# Shaping a minibinder against a type II secretion G protein

The surface our binder covers is a long helical stretch and its neighboring loops on a type II secretion system G family protein from Burkholderiales. It mixes hydrophobic side chains with charged ones, many of them positive. All structures and binding effects here are computed, not measured.

Target sequence: MALLLSISVPKYFHSLDYSKEVILKENLRVVRKTIDQYYSDAGHYPDDLDELVAKKYLRALPVDPITDSTATWILIAPEDIKSGKLFDLHSGAQGATRDGIAFSQL

Starting binder, 73 residues: SVYEKFALLFEIMEEEGYSPDEGVDLLLDIIEELSEEEGYYDYMYNNDKLYYNVVKYLEKNHPEIIKKLKEAQ

The two are predicted to dock like this:
């Protein structure tokens, strides 16, 4: 670890937070794009994240970098509940980005 | 961990004059561009491979960042 002499401990912890923010935002983007692709192919939304993996739209369930879990995603259904169960998702984590946006609102 | 690897990268980008917001945006833009490539499905959600490909992209497009990253390791 070559960080020690050039940064302070508080600055390093901010950089860890930025890293998790990048990964969280990327996970959300990829899953949302994948849901849209599934809808385009199937004409309806998927039932859950596991269906996306089973049907090879995703290689694996995403890990939320804040909770370190695949089980804490909040799944949002479409308004027309007959069209499927998974329209969108949010992080189920407590806390906010550095600029004050709750992780659950990203 | 991969988060520590990205954290060092953020420190280098800050030394190169990126604000925290600029650094996050740059990395997300790179990742989005990588995500349009044929092979992205093979490493999505594999954070170590993602980091490697981000560094490879930066080495080609922002070599000064990677030069400093290598010096810091």
């Amino acid at each position: 670890m070559a960080l020690l002499l050039s940064i302070s401990v508080p600055k390093y912890f901010h950089s860890l937070d930025y890293s998790k923010e990048v990964i969280l935002k990327e996970n959300l983007r990829v899953v949302r794009k994948t849901i849209d692709q599934y809808y385009s192919d199937a004409g309806h939304y998927p039932d859950d994240l596991d269906e996306l993996v089973a049907k090879k739209y995703l290689r694996a369930l995403p890990v939320d970098p804040i909770t370190d879990s695949t089980a804490t995603w909040i799944l949002i259904a479409p308004e027309d509940i007959k069209s499927g169960k998974l329209f969108d998702l949010h992080s189920g984590a407590q806390g906010a980005t550095r600029d004050g946006i709750a992780f659950s609102q990203l | 961990s991969v988060y520590e690897k990205f954290a060092l990268l953020f420190e280098i980008m800050e030394e190169e004059g990126y604000s925290p917001d600029e650094g996050v945006d740059l990395l997300l833009d790179i990742i989005e561009e990588l995500s349009e490539e044929e092979g992205y499905y093979d490493y999505m959600y594999n954070n170590d491979k993602l980091y490697y490909n981000v560094v490879k992209y930066l080495e080609k497009n922002h070599p000064e960042i990677i030069k400093k990253l290598k010096e810091a390791q």

The binder's first two helices lie along the target's helix, and the loop that follows reaches the target's Leu58, Arg59 and Pro62. Each design modifies the working design, the best so far.

## 1. Glu11Ser/Tyr41Met

Does Glu11Ser/Tyr41Met make the binder less sticky? Yes, the prediction is less sticky. Glu11, in the first helix, forms a salt bridge with target Lys11, which serine cannot make. Loop residue Tyr41 rests against target Leu58 and Arg59, whereas methionine only grazes that area. Either loss could be responsible.

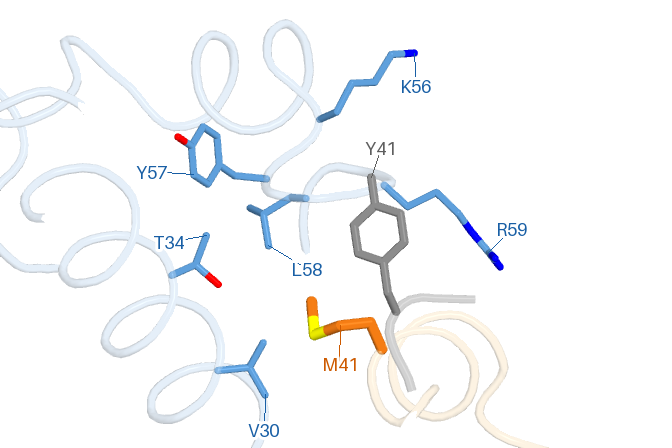
Tyr41Met near target Tyr57, Leu58 and Arg59, with the old side chain gray, the new one orange and target residues blue. These views use one predicted model apiece and draw its polar contacts as dashes; the text counts only contacts that most of the models share.

## 2. Glu11Arg/Pro20Met

How does Glu11Arg/Pro20Met affect predicted binding? Very negatively. Methionine keeps proline's contact with target Tyr18 from the second helix. Arginine reaches target Leu3 and Ile7 but gives up the Lys11 salt bridge and a hydrogen bond to Ser15. Charge reversal is a plausible culprit, though removing proline may also matter.

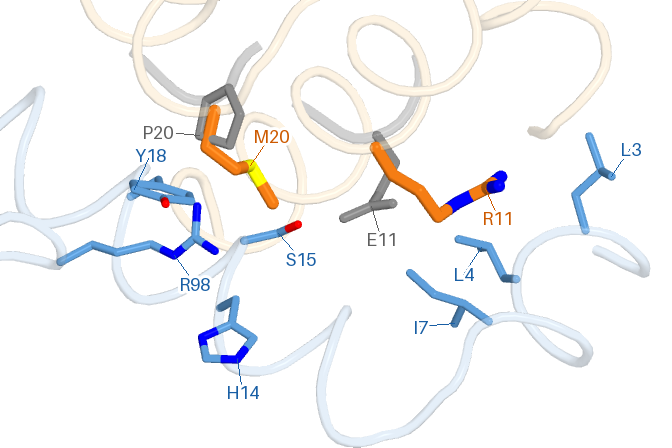
Glu11Arg/Pro20Met with target Leu3, Ile7, Ser15 and Tyr18.

## 3. Leu27Phe

With Leu27Phe, would the complex be more or less stable? Much less stable, as modelled. Leucine, in the second helix, touches target Val22; with phenylalanine, no reliable binding arrangement emerges. Perhaps the rigid ring does not fit.

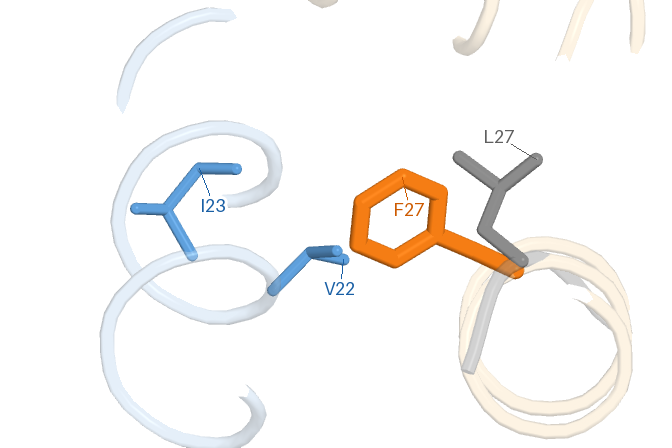
Leu27Phe, overlaid on the earlier pose, beside target Val22 and Ile23.

## 4. Tyr3His

Does Tyr3His loosen the binder's hold? Yes, greatly, in the prediction. Tyr3, early in the first helix, lies against target Ser19, Lys20, Ile23 and Pro65. Histidine still hydrogen-bonds to Ser19 but loses its packing there and against Pro65, suggesting that this site needs the larger ring.

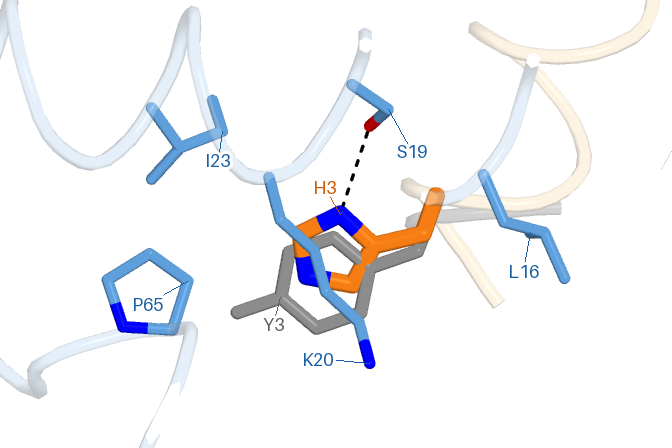
Tyr3His among target Ser19, Lys20, Ile23 and Pro65.

## 5. Glu11Gln

What does Glu11Gln do to binding? It is predicted to weaken it. Glutamine retains the contact with target Ile7 and the hydrogen bond to Ser15, but loses Lys11. Since its shape resembles glutamate's, the missing charge probably matters.

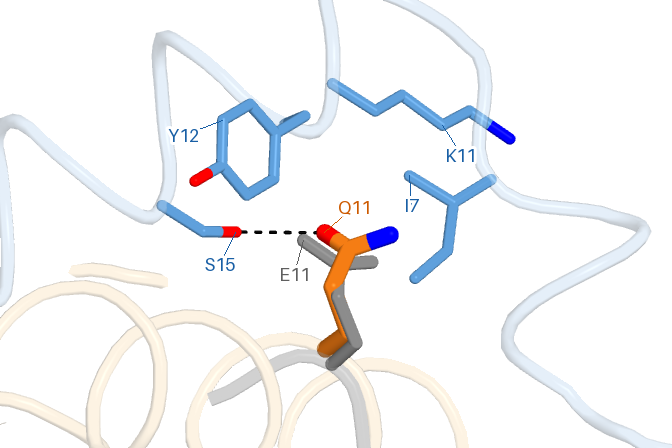
Glu11Gln near target Ile7, Lys11 and Ser15.

## 6. Asp21Gln/Tyr45Glu

Would Asp21Gln/Tyr45Glu make the complex more or less stable? More stable, by computation. Asp21, in the second helix, pairs with target Arg98 but also sits near the like-charged Asp99; neutral glutamine removes both interactions. In the loop, position 45 gives up packing against target Leu58 and Pro62 and brings a negative charge near Arg59. Either shift in charge might help. Both changes enter the working design.

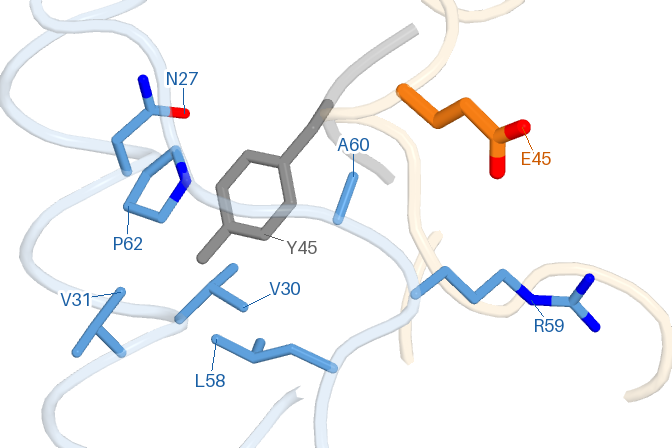
Tyr45Glu beside target Leu58, Arg59, Ala60 and Pro62.

## 7. Phe10Ile

Is the binder less sticky with Phe10Ile? No, it is predicted to be stickier. In the first helix, isoleucine keeps phenylalanine's contacts with target Tyr18 and Ser19 but drops Val22, while binder Glu14 gains a hydrogen bond to target His14. The smaller side chain may let the helices settle together better. Ile10 joins the working design.

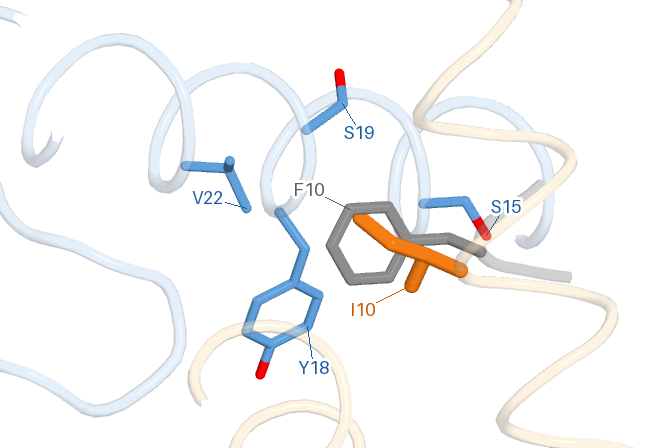
Phe10Ile facing target Tyr18, Ser19 and Val22.

## 8. Ala7Leu/Leu27Phe

How does binding respond to Ala7Leu/Leu27Phe? Very poorly, with no dependable complex predicted. Ala7, in the first helix, sits against target Ser15, where leucine might be crowded. But Leu27Phe was disruptive alone, so we cannot judge Ala7Leu.

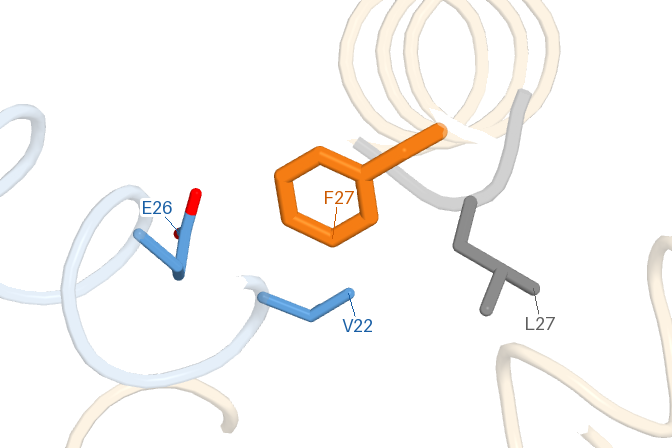
Leu27Phe, overlaid on the earlier pose, near target Val22 and Glu26.

## 9. Tyr3Gln/Ala7Leu

Would Tyr3Gln/Ala7Leu steady the complex or unsettle it? It is predicted to unsettle it badly, leaving no trustworthy pose. Glutamine removes the ring lying against target Ile23 and Pro65, and leucine adds bulk beside target Ser15. Either could disturb the first helix's fit.

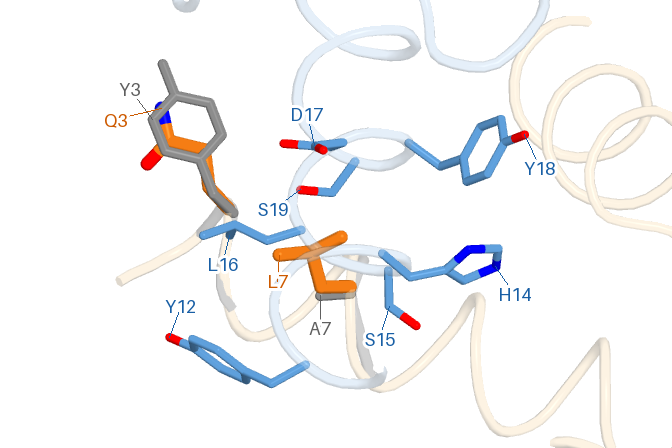
Tyr3Gln/Ala7Leu, overlaid on the earlier pose, along target Ser15, Leu16 and Ser19.

## 10. Tyr3His/Glu11Ala

Does Tyr3His/Glu11Ala reduce stickiness? Yes, sharply, in the model, which cannot place the binder with confidence. Histidine already fared badly at position 3, and alanine also removes the means of pairing with target Lys11.

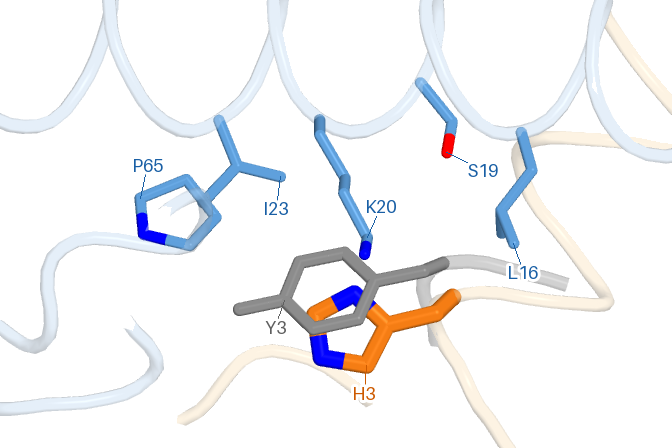
Tyr3His, overlaid on the earlier pose, with target Ser19, Ile23 and Pro65.

## 11. Tyr3Lys/Leu27Phe

How is binding affected by Tyr3Lys/Leu27Phe? The predicted loss is large, and the pose is uncertain. Lysine swaps a ring for a positive charge near target Lys20, which could be unfavorable, but Leu27Phe alone might account for the result.

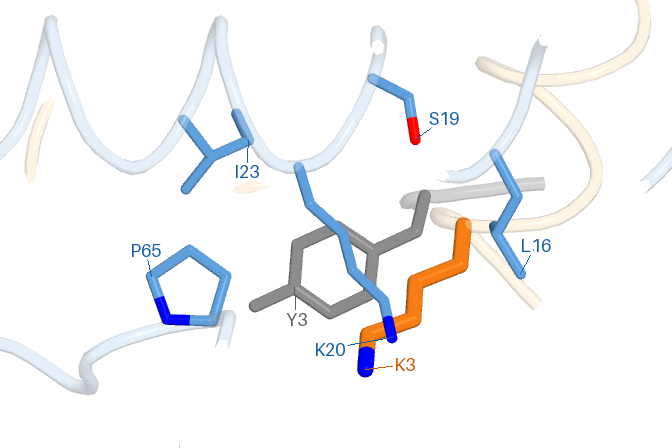
Tyr3Lys, overlaid on the earlier pose, near target Lys20, Ile23 and Pro65.

## 12. Glu14Ala/Glu32Gln

With Glu14Ala/Glu32Gln, does stability rise or fall? Predicted stability stays about the same. Alanine loses the first helix's hydrogen bond to target His14, while glutamine, in the second helix, still lies against target Arg29. Neither charge seems essential, and the working design stays as it is.

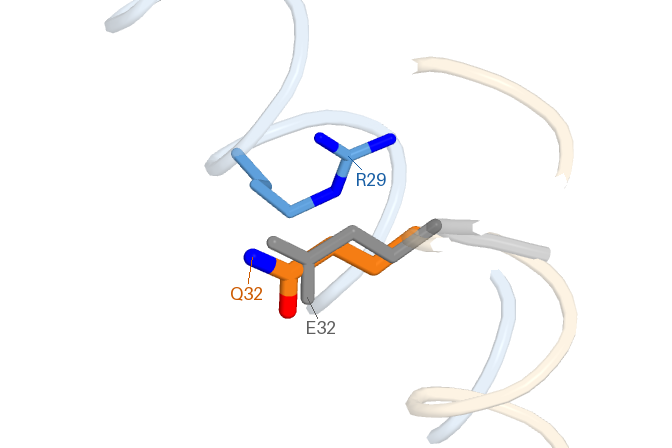
Glu32Gln beside target Arg29.

## 13. Glu32Asp

Is the Glu32Asp variant less sticky? Yes, according to the prediction. The shorter aspartate leaves target Arg29 and forms a salt bridge with Lys33 instead. Together with the glutamine result, this suggests that reaching Arg29 matters more than charge.

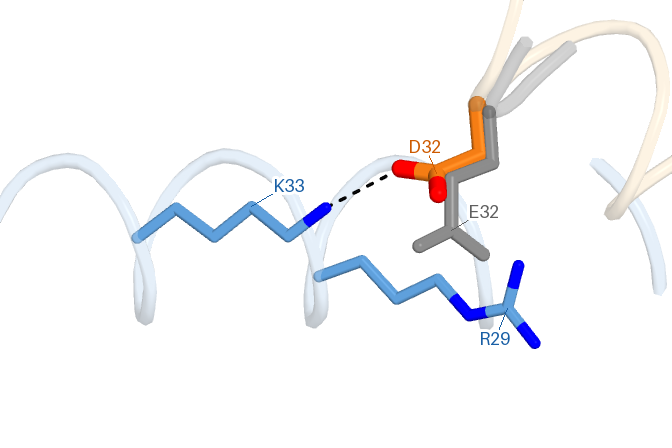
Glu32Asp with target Arg29 and Lys33.

## 14. Leu28Glu

What happens to binding with Leu28Glu? It is predicted to fall steeply. From the second helix, leucine covers target Val22, Lys25 and Glu26. Glutamate keeps only Lys25, forming a salt bridge, and binder Leu27 also loses target Val22. The charge pair apparently cannot replace that hydrophobic cover.

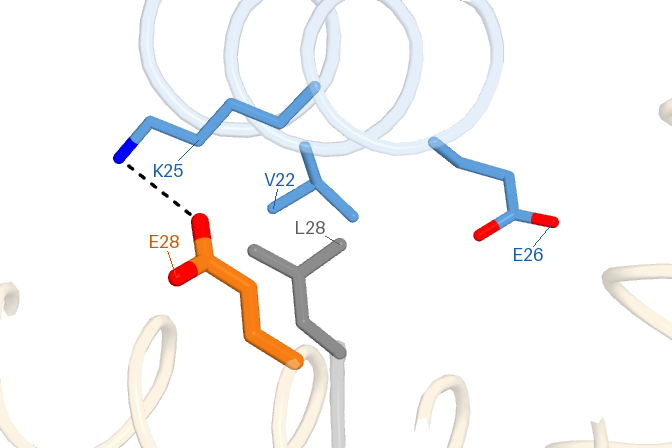
Leu28Glu facing target Val22, Lys25 and Glu26.

## 15. Glu45Asp/Leu50Ile

Would Glu45Asp/Leu50Ile leave the complex more or less stable? More stable, as computed. Position 45 trades its salt bridge with target Arg59 for a backbone hydrogen bond to that residue and contact with Ala60. Binder Tyr41 now settles against target Lys56, Leu58 and Arg59. Position 50, in the third helix, only skims the target before and after. A better-seated loop is plausible, though neither change is isolated. The working design takes both.

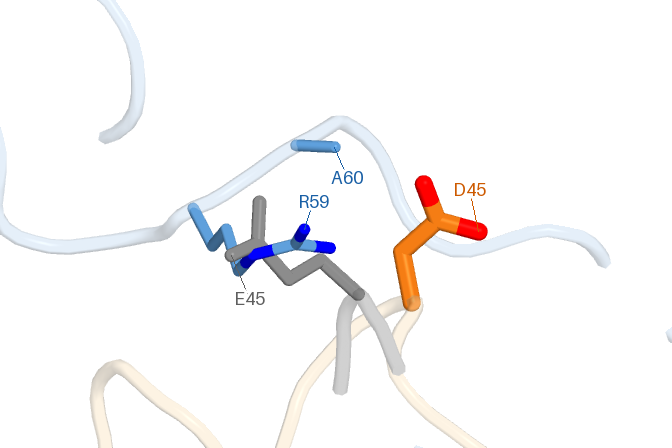
Glu45Asp beside target Arg59 and Ala60.

## 16. Phe6Val/Glu11Asp

Does Phe6Val/Glu11Asp cost the binder stickiness? Yes, a great deal is predicted. In the first helix, valine keeps phenylalanine's contact with target Ser19 but touches Val22 instead of Ile23. Position 11 now only brushes target Lys11 and Ser15 with either acid. The distant loop also loses its backbone hydrogen bond to target Arg59. The missing ring may matter, but these contacts do not settle the cause.

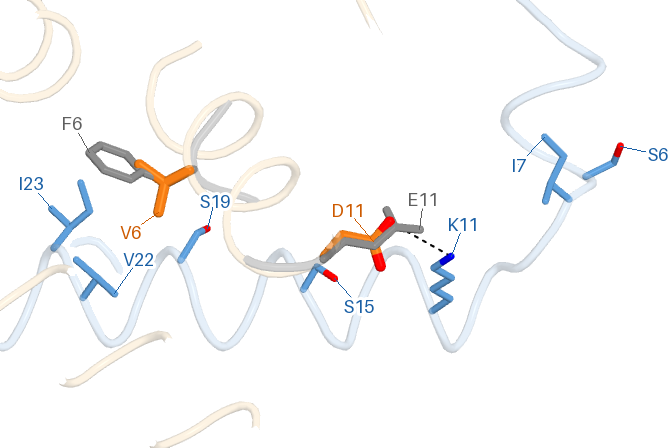
Phe6Val/Glu11Asp with target Lys11, Ser15, Ser19, Val22 and Ile23.

## 17. Tyr40Trp/Gln73Asn

How does Tyr40Trp/Gln73Asn affect binding? Negatively, in the prediction. Terminal position 73 makes no lasting target contact either way. In the loop, tryptophan keeps target Lys33 and adds Arg29, but binder Met44 loses target Asn27 and Pro62, and binder Asp45 loses its backbone hydrogen bond. The larger ring may displace the loop.

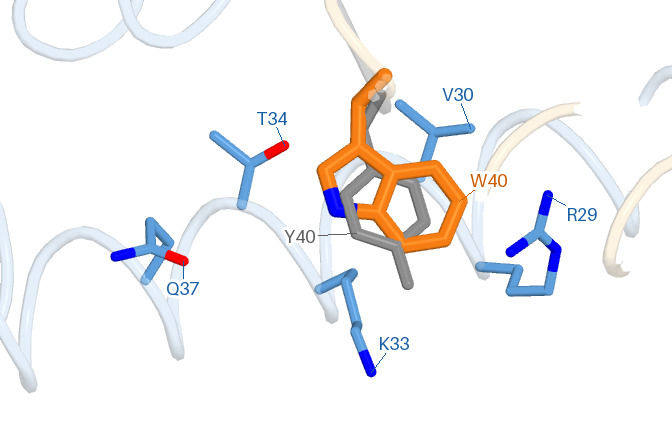
Tyr40Trp near target Arg29, Val30 and Lys33.

## 18. Tyr41Asp

Would Tyr41Asp make the complex more or less stable? Less stable, the model predicts. Aspartate exchanges broad packing against target Lys56, Leu58 and Arg59 for a salt bridge with Arg59. Binder Met44, Asp45 and Asn46 lose contacts too, suggesting that the ring helps hold the loop in place.

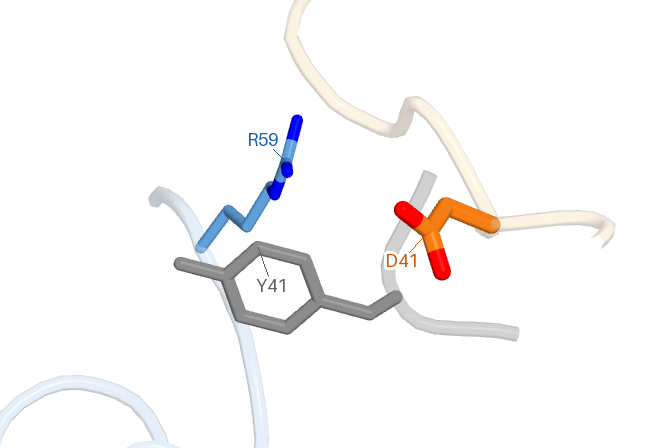
Tyr41Asp beside target Arg59, with the old binder overlaid on the new pose.

## What this target wants from a binder

The best design overall is design 15, carrying Phe10Ile/Asp21Gln/Tyr45Asp/Leu50Ile relative to the start. It is predicted to bind far better, with a confidently modelled interface.

Final binder: SVYEKFALLIEIMEEEGYSPQEGVDLLLDIIEELSEEEGYYDYMDNNDKIYYNVVKYLEKNHPEIIKKLKEAQ

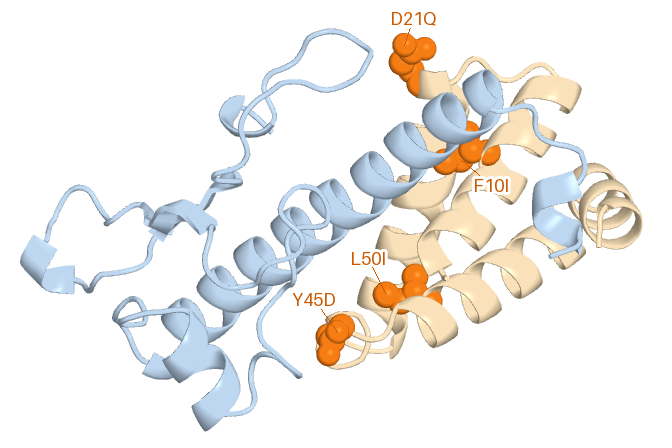
The final complex, with the target pale blue, the binder pale orange and side chains that differ from the start as orange spheres.

Along the target's helix, the predictions favor well-fitted packing: binder Tyr3 against target Ile23 and Pro65, compact Ile10 against target Tyr18, and hydrophobic Leu28 over target Val22. Binder position 32 seems to need enough length to reach target Arg29. Phe6, Ala7 and Glu11 are worth keeping, though the first two were never changed alone and Glu11's salt bridge fades in later models.

At the target's loops, the predictions favor binder Tyr41 across target Lys56, Leu58 and Arg59, with binder Met44 packed alongside. They also favor short Asp45 beside target Arg59 and neutral Gln21 hydrogen-bonded to target Asp99, although each arrived with another change.

They disfavor a smaller ring at binder position 3, phenylalanine at 27 and probably tryptophan at 40. Above all, they argue against trading packing for a charge pair: acids introduced at binder positions 28, 32 and 41 each gain a salt bridge, yet each lowers predicted binding.